Minibinder variants against a bacterial helix-turn-helix transcriptional regulator

The target was a helix-turn-helix transcriptional regulator from bacteria.

Target sequence: MFFFAITELIPSHYSLSKKEFSRKEHLCWQFWELVIKHSHQHRDVAYYANSLSITPFYLSQLTKQYFNDVPKTLINRQVILKIKALLTHTTLSVNEIAIKLHFDDPSYLCRYFKRETDCSLSGYRQQYQRQ

Starting binder sequence: SSESLIAKLRRILQAFAPTGNFDGLFEIFDKIIEKIEDSDEDPEFKVMKASYVISKFLEAVSDNPKQLDKFIEKVEKIV

Computed backbone of the complex, before any changes:
Amino acid sequence: MFFFAITELIPSHYSLSKKEFSRKEHLCWQFWELVIKHSHQHRDVAYYANSLSITPFYLSQLTKQYFNDVPKTLINRQVILKIKALLTHTTLSVNEIAIKLHFDDPSYLCRYFKRETDCSLSGYRQQYQRQ
Amino acid sequence: SSESLIAKLRRILQAFAPTGNFDGLFEIFDKIIEKIEDSDEDPEFKVMKASYVISKFLEAVSDNPKQLDKFIEKVEKIV
Repeated sequence: MFFFAITELIPSHYSLSKKEFSRKEHLCWQFWELVIKHSHQHRDVAYYANSLSITPFYLSQLTKQYFNDVPKTLINRQVILKIKALLTHTTLSVNEIAIKLHFDDPSYLCRYFKRETDCSLSGYRQQYQRQ
Repeated sequence: SSESLIAKLRRILQAFAPTGNFDGLFEIFDKIIEKIEDSDEDPEFKVMKASYVISKFLEAVSDNPKQLDKFIEKVEKIV
């Protein structure tokens, strides 16, 4: 299923060289790998663009074309998943989570989570904590 | 003409979220991972694509503790 879909993403009317197409795809997947590894510590797009030796503008063009999302959205989604995991699978306090995920302070973590999920940290933990 | 893997994955997940058919969702996950693993792509690409698929399915089940637990167990068997 996937490989038929992937093959069909290379339209027959494209005259792109395999080398150039592969390079853009490599950059997108390298970006994704960096997000998985570093989103607990780095939420700014510039960090990732610099790591790939490209501009934030070019990175935005690549991820919009390939992932249908801007880099900030991709990063934020990973950060939220990590916060949710800590809330549901640990007993870490809000302050300890803020330290662990490199938020400047607990208040910023609270505003960030509320903005992205429309739920407070304590409310999320109370509703979804396992065990 | 054809839909990207990323767009198709998003569309499939959006279609399944309202149904609550998590067993069906996990069956699709297994097929997707199997196709990635069976491909002739570089192992590095396989890992990156698998990590993206895992992340999207985590997003889909993150607010359902029972389904999240089932999904985590499934992923741990793969890794």

All structures and binding effects described here were predicted by computation, and none was measured.

(1) Given K49L, the binder was predicted to bind the target far worse. In the starting sequence, K49 on binder helix 3 lay against target W29. With leucine there, the binder could not be placed reliably on the target, leaving no new contacts to examine. Leucine often suits an aromatic neighbour, so the result suggested that lysine's charge or its long, flexible chain mattered here.

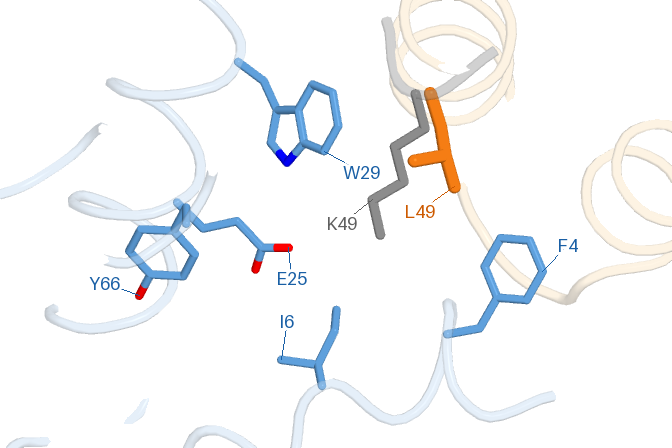
K49L with target residues including E25, W29 and Y66, showing the old side chain in gray, the new one in orange and the target's residues in blue. Each close-up shows one of several predicted models, with close polar atoms joined by dashes; only those that persist from model to model count as bonds in the text.

(2) Applied to the starting sequence, L5I/E59D was predicted to be detrimental to binding. L5 on binder helix 1 had no consistent target contact, while E59 on helix 3 rested against target R77 and L81. The variant gave no dependable binding geometry. The shorter aspartate may have reached that surface less well, although neither swap was tested alone.

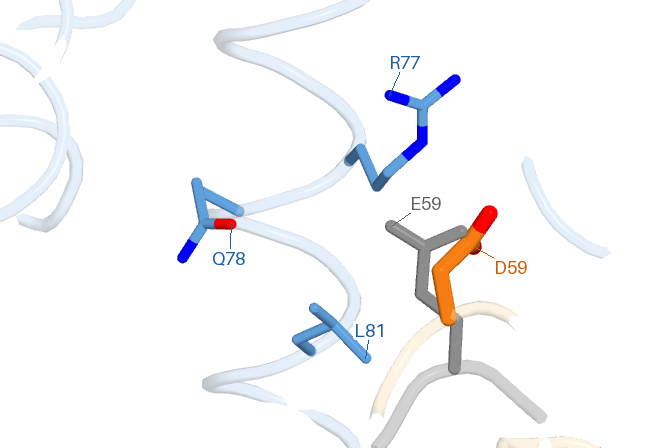
E59D with target R77, Q78 and L81.

(3) The binder with I33F was a weaker predicted hit than the parent sequence. I33 on binder helix 2 made no lasting contact with the target, and the variant's placement was uncertain, so the contacts did not explain the loss. The larger ring may have disturbed the binder's own packing.

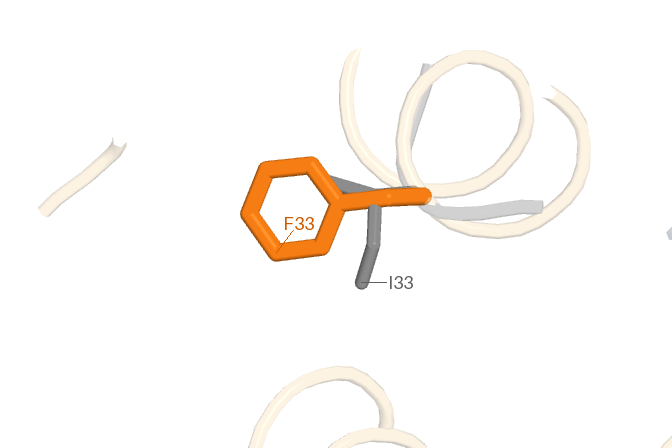
I33F laid onto the earlier design's pose, with no target residue close enough to draw.

(4) Bearing E44K/E59Y, the binder was predicted to bind more strongly. Both swaps were on helix 3. Binder E44 had sat near the similarly negative target E33, whereas K44 formed a salt bridge with it and touched target L16. Y59 kept the contacts with target R77 and L81 and added I80, a largely nonpolar surface suited to an aromatic ring. Binder Y52 also gained contact with target L74 and a hydrogen bond to the backbone of target F67, while binder I6 left that phenylalanine. Either swap or both could have produced the gain. This variant became the parent sequence.

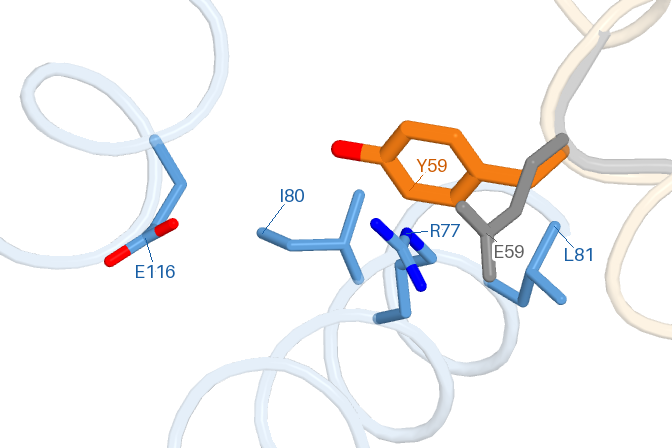
E59Y with target R77, I80, L81 and E116, the old binder laid onto the new pose.

(5) With D40I, the binder was expected to bind about as well as before. Binder D40, in a loop, only grazed target K19, and isoleucine found no regular partner. The position appeared to contribute little to the interface, and the swap was not kept.

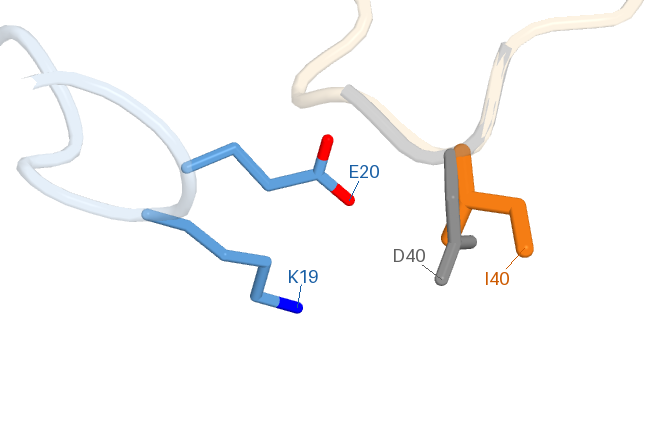
D40I with target K19 and E20.

(6) Applied to the parent sequence, D40G/K49Q was predicted to harm binding. Binder K49 by now formed a salt bridge with target E25 as well as lying against target W29. Glutamine preserved the tryptophan contact but lost the bridge, and G40 did not engage the target. The missing charge was a plausible cause, although glycine could also have loosened the loop.

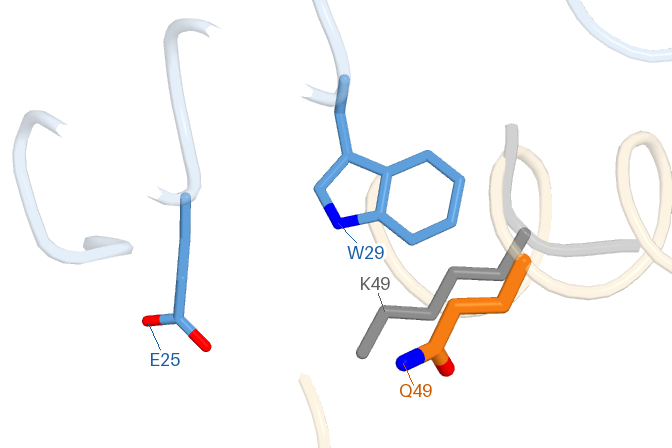
K49Q with target E25 and W29.

(7) The D42N/D63M variant was modelled as a hit comparable to the parent sequence. In one binder loop, N42 settled against target F21, which aspartate had only brushed. In another, M63 gave up aspartate's salt bridge to target K84 and its hydrogen bonds to target Y124 and Y128. New packing by binder S62 and P65 in the same region may have offset those losses. Neither swap was carried forward.

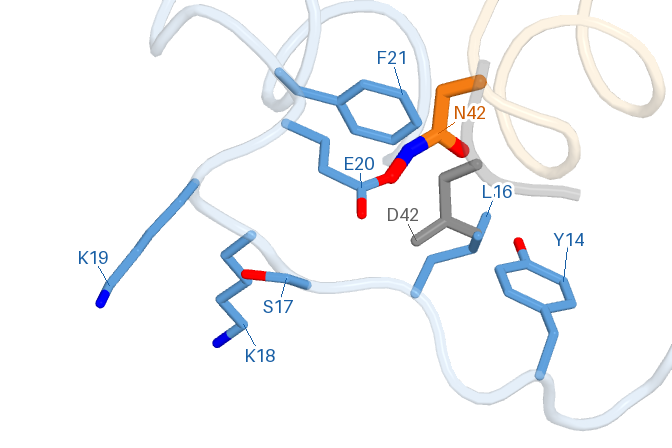
D42N with target residues including Y14, S17 and F21.

(8) Carrying V47F/I72K, the binder bound more strongly in the prediction. V47 on binder helix 3 had touched target L9, I10 and P11, but F47 held no consistent contact. I72 on helix 4 had touched target F2, whereas K72 sat near the similarly positive target R130. Although binder D63 regained packing against target Y128, the contacts did not account for the improvement. Both swaps entered the parent sequence.

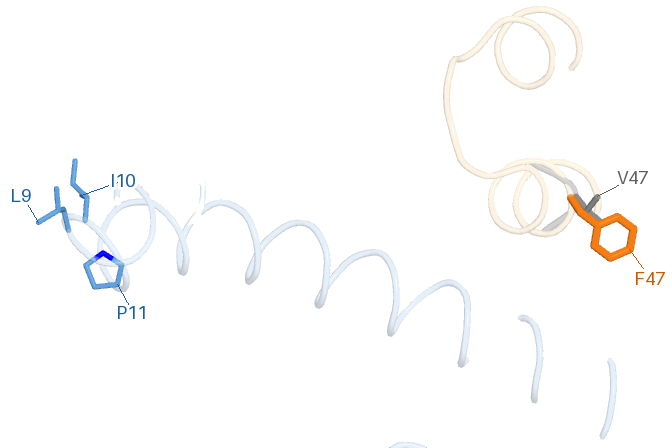
V47F with target L9, I10 and P11.

(9) Given S55T/S62G, the binder was expected to bind much worse. On helix 3, T55 retained serine's contact with target W32 and hydrogen bond to target Q78, and also reached target R77. G62 lost the hydrogen bond to target K84, and the binder shifted on the target. Crowding by threonine's methyl group, or the lost hydroxyl and lower helix stability that come with glycine, could have been responsible.

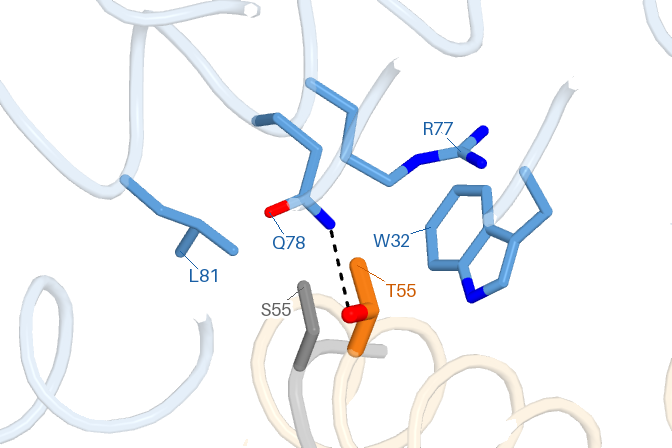
S55T with target W32, R77, Q78 and L81.

(10) On its own, K49A was predicted to be highly detrimental to binding. Alanine still touched target W29 but could not pair with target E25. The binder moved, breaking even the distant links from binder D63 to target Y124 and from binder D69 to target R130. Together with the leucine and glutamine variants, this suggested that an uncharged side chain beside W29 was not enough.

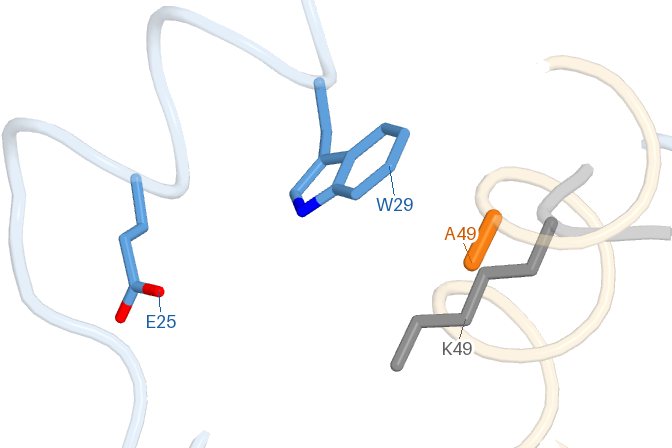
K49A with target E25 and W29.

(11) The binder with M48Q/K56W was a predicted hit on a par with the parent sequence. On helix 3, Q48 kept methionine's contact with target W29 and replaced its packing against target E33 with a hydrogen bond. W56 lay against target R77, removing the lysine's like-charge approach to that residue but also its salt bridge to target D69. Gains and losses may have cancelled, and the parent sequence was retained.

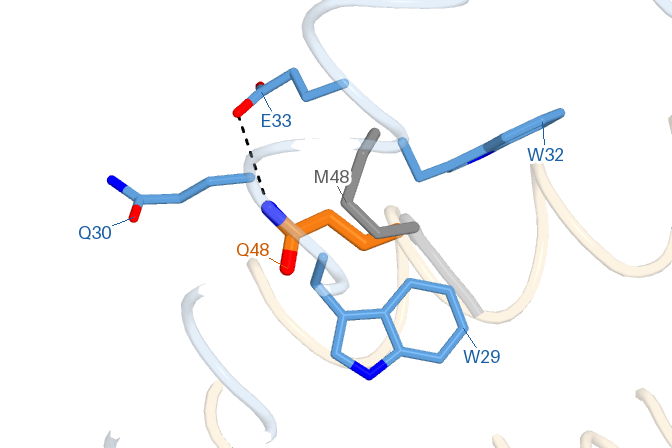
M48Q with target W29, Q30, W32 and E33.

(12) Bearing P65W/D69N on helix 4, the binder was computed to bind less strongly. W65 kept proline's contact with target Y128 and added packing and a hydrogen bond with target Q131. However, binder N69 lost the salt bridge to target R130, the binder shifted, and its D63 no longer hydrogen-bonded to target Y124. Either the added bulk or the lost charge may have outweighed the new contacts.

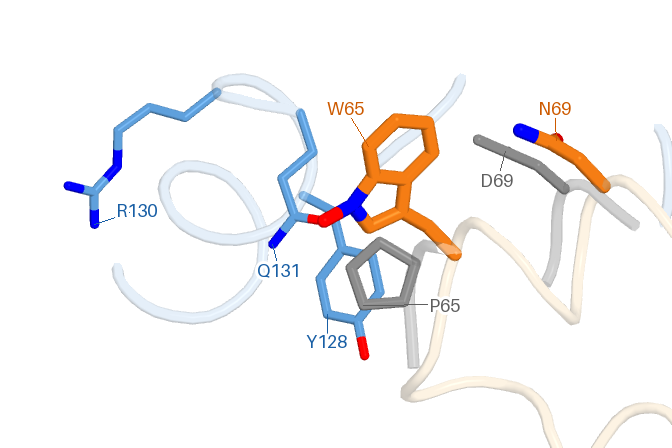
P65W/D69N with target Y128, R130 and Q131.

(13) Given K44S, the binder was predicted to bind worse. Serine touched target L16 but could not replace lysine's salt bridge to target E33. This single swap supported the value of a positive charge at binder position 44, without showing how much Y59 had contributed to variant 4.

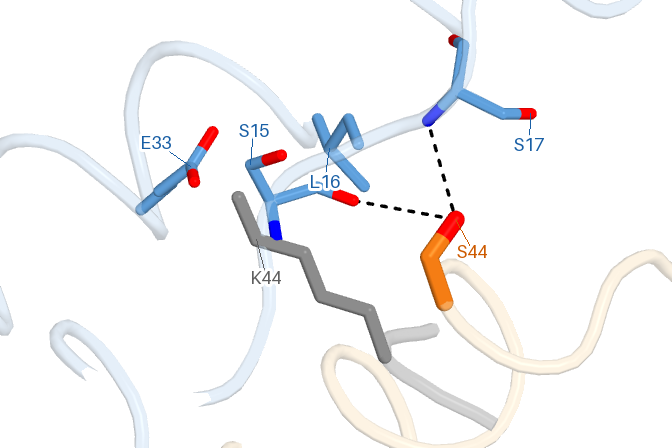
K44S with target S15, L16, S17 and E33.

(14) Applied to the parent sequence, M48L was predicted to benefit binding. Leucine preserved methionine's contacts with target W29 and E33, and added both packing and a backbone hydrogen bond with target W32. Its compact, branched side chain probably fitted the tryptophan surface more closely. The swap was carried into the parent sequence.

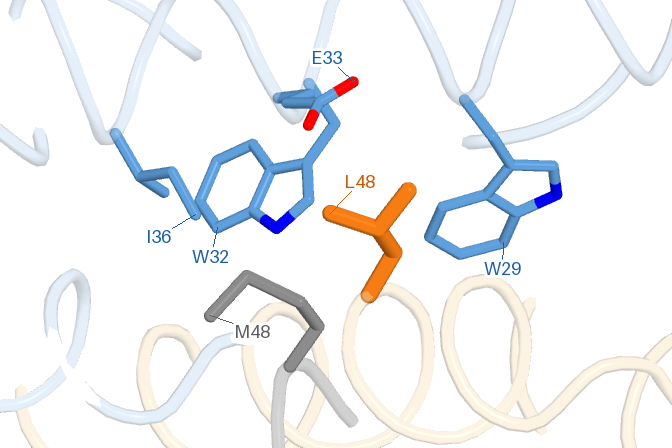
M48L with target W29, W32, E33 and I36.

(15) The A7K/K49A variant was modelled as a weaker hit than the parent sequence. K7 on binder helix 1 leaned against target Y66, which alanine had scarcely reached, while A49 nearly lost contact with target W29. Variant 10 pointed to K49A as the likely cause. K49 showed no salt bridge to target E25 in this parent sequence, so its reach may have mattered alongside its charge.

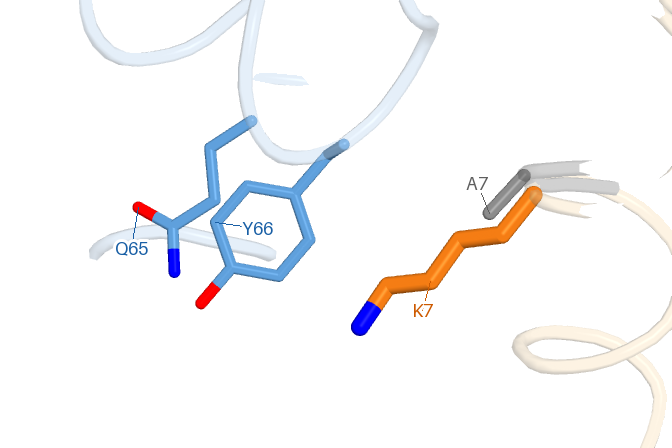
A7K with target Q65 and Y66.

(16) Carrying Y52D/V75L, the binder was predicted to bind far less strongly. Y52, in the middle of helix 3, had nestled among target W29, W32, F67 and L74. Aspartate lost W29 and L74 and, despite forming a salt bridge with target R77, lay near the negative target D69. The binder shifted and its K44 parted from target E33. Position 75 on helix 4 had no stable target contact before or after, so removing the ring from a hydrophobic patch was the likelier cause.

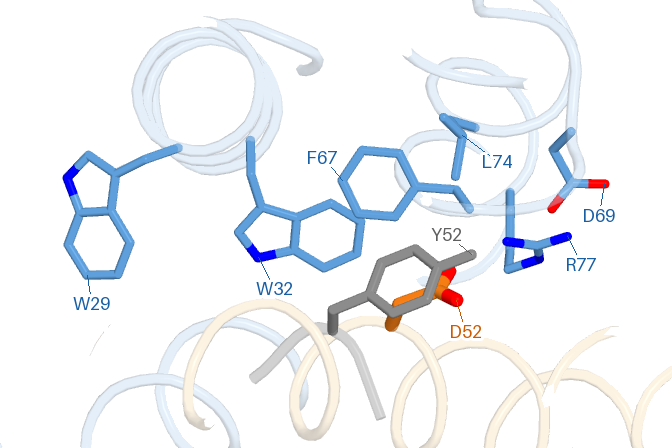
Y52D with target W29, W32, F67, D69, L74 and R77.

(17) With L48F/Y59G, the binder was expected to bind much worse. Binder L48 had fitted against target W29, W32 and E33, and Y59 had covered target R77, I80 and L81. No reliable complex emerged for the variant. Phenylalanine may have been too bulky, while glycine removed a packing side chain and may have destabilised helix 3, but these effects could not be separated.

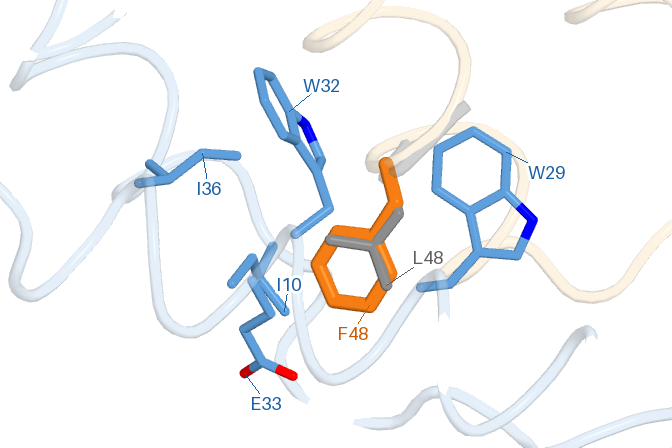
L48F with target I10, W29, W32, E33 and I36.

The best design overall was variant 14, which carried E44K/V47F/M48L/E59Y/I72K. Its interface was modelled with confidence, and it was predicted to bind far better than the starting sequence.

Final binder sequence: SSESLIAKLRRILQAFAPTGNFDGLFEIFDKIIEKIEDSDEDPKFKFLKASYVISKFLYAVSDNPKQLDKFKEKVEKIV

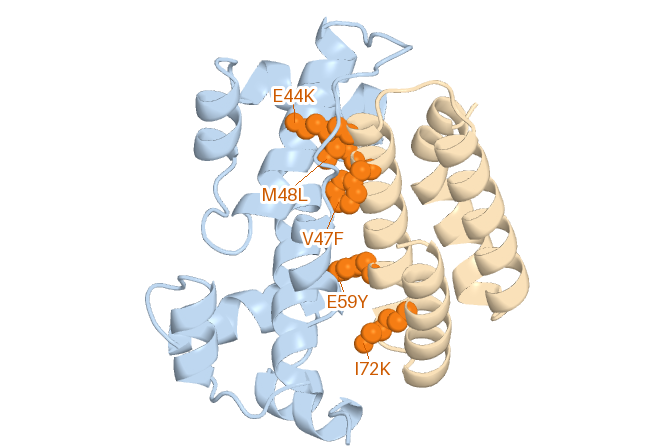
The whole final complex, with the target in pale blue, the binder in pale orange and the side chains that differ from the start as orange spheres.

Against this target, the predictions favored an interface carried by binder helix 3, with a nonpolar and aromatic centre. Leucine at 48 and tyrosine at 52 covered target W29 and W32, with Y52 extending to target F67 and L74. Further along, binder L58 met target L81, and Y59 spanned target R77, I80 and L81. Small serines at 51, 55 and 62 supplied hydrogen bonds to target W32, Q78 and K84, respectively.

Around that centre, the predictions favored lysine at binder position 44, opposite target E33, and at 49, beside target W29 and E25. At the other end, binder D63 and D69 paired with target K84 and R130, although D63M was tolerated alongside D42N. Binder F47 and K72 helped as a pair for reasons that remained unclear.

The clearest changes to avoid were replacements of K44 or K49 with uncharged residues, along with phenylalanine at binder position 33. On the less direct evidence of paired swaps, the predictions also disfavored aspartate at 52, a short side chain at 59, replacing the serines at 55 and 62 together, and combining bulk at 65 with loss of the negative charge at 69.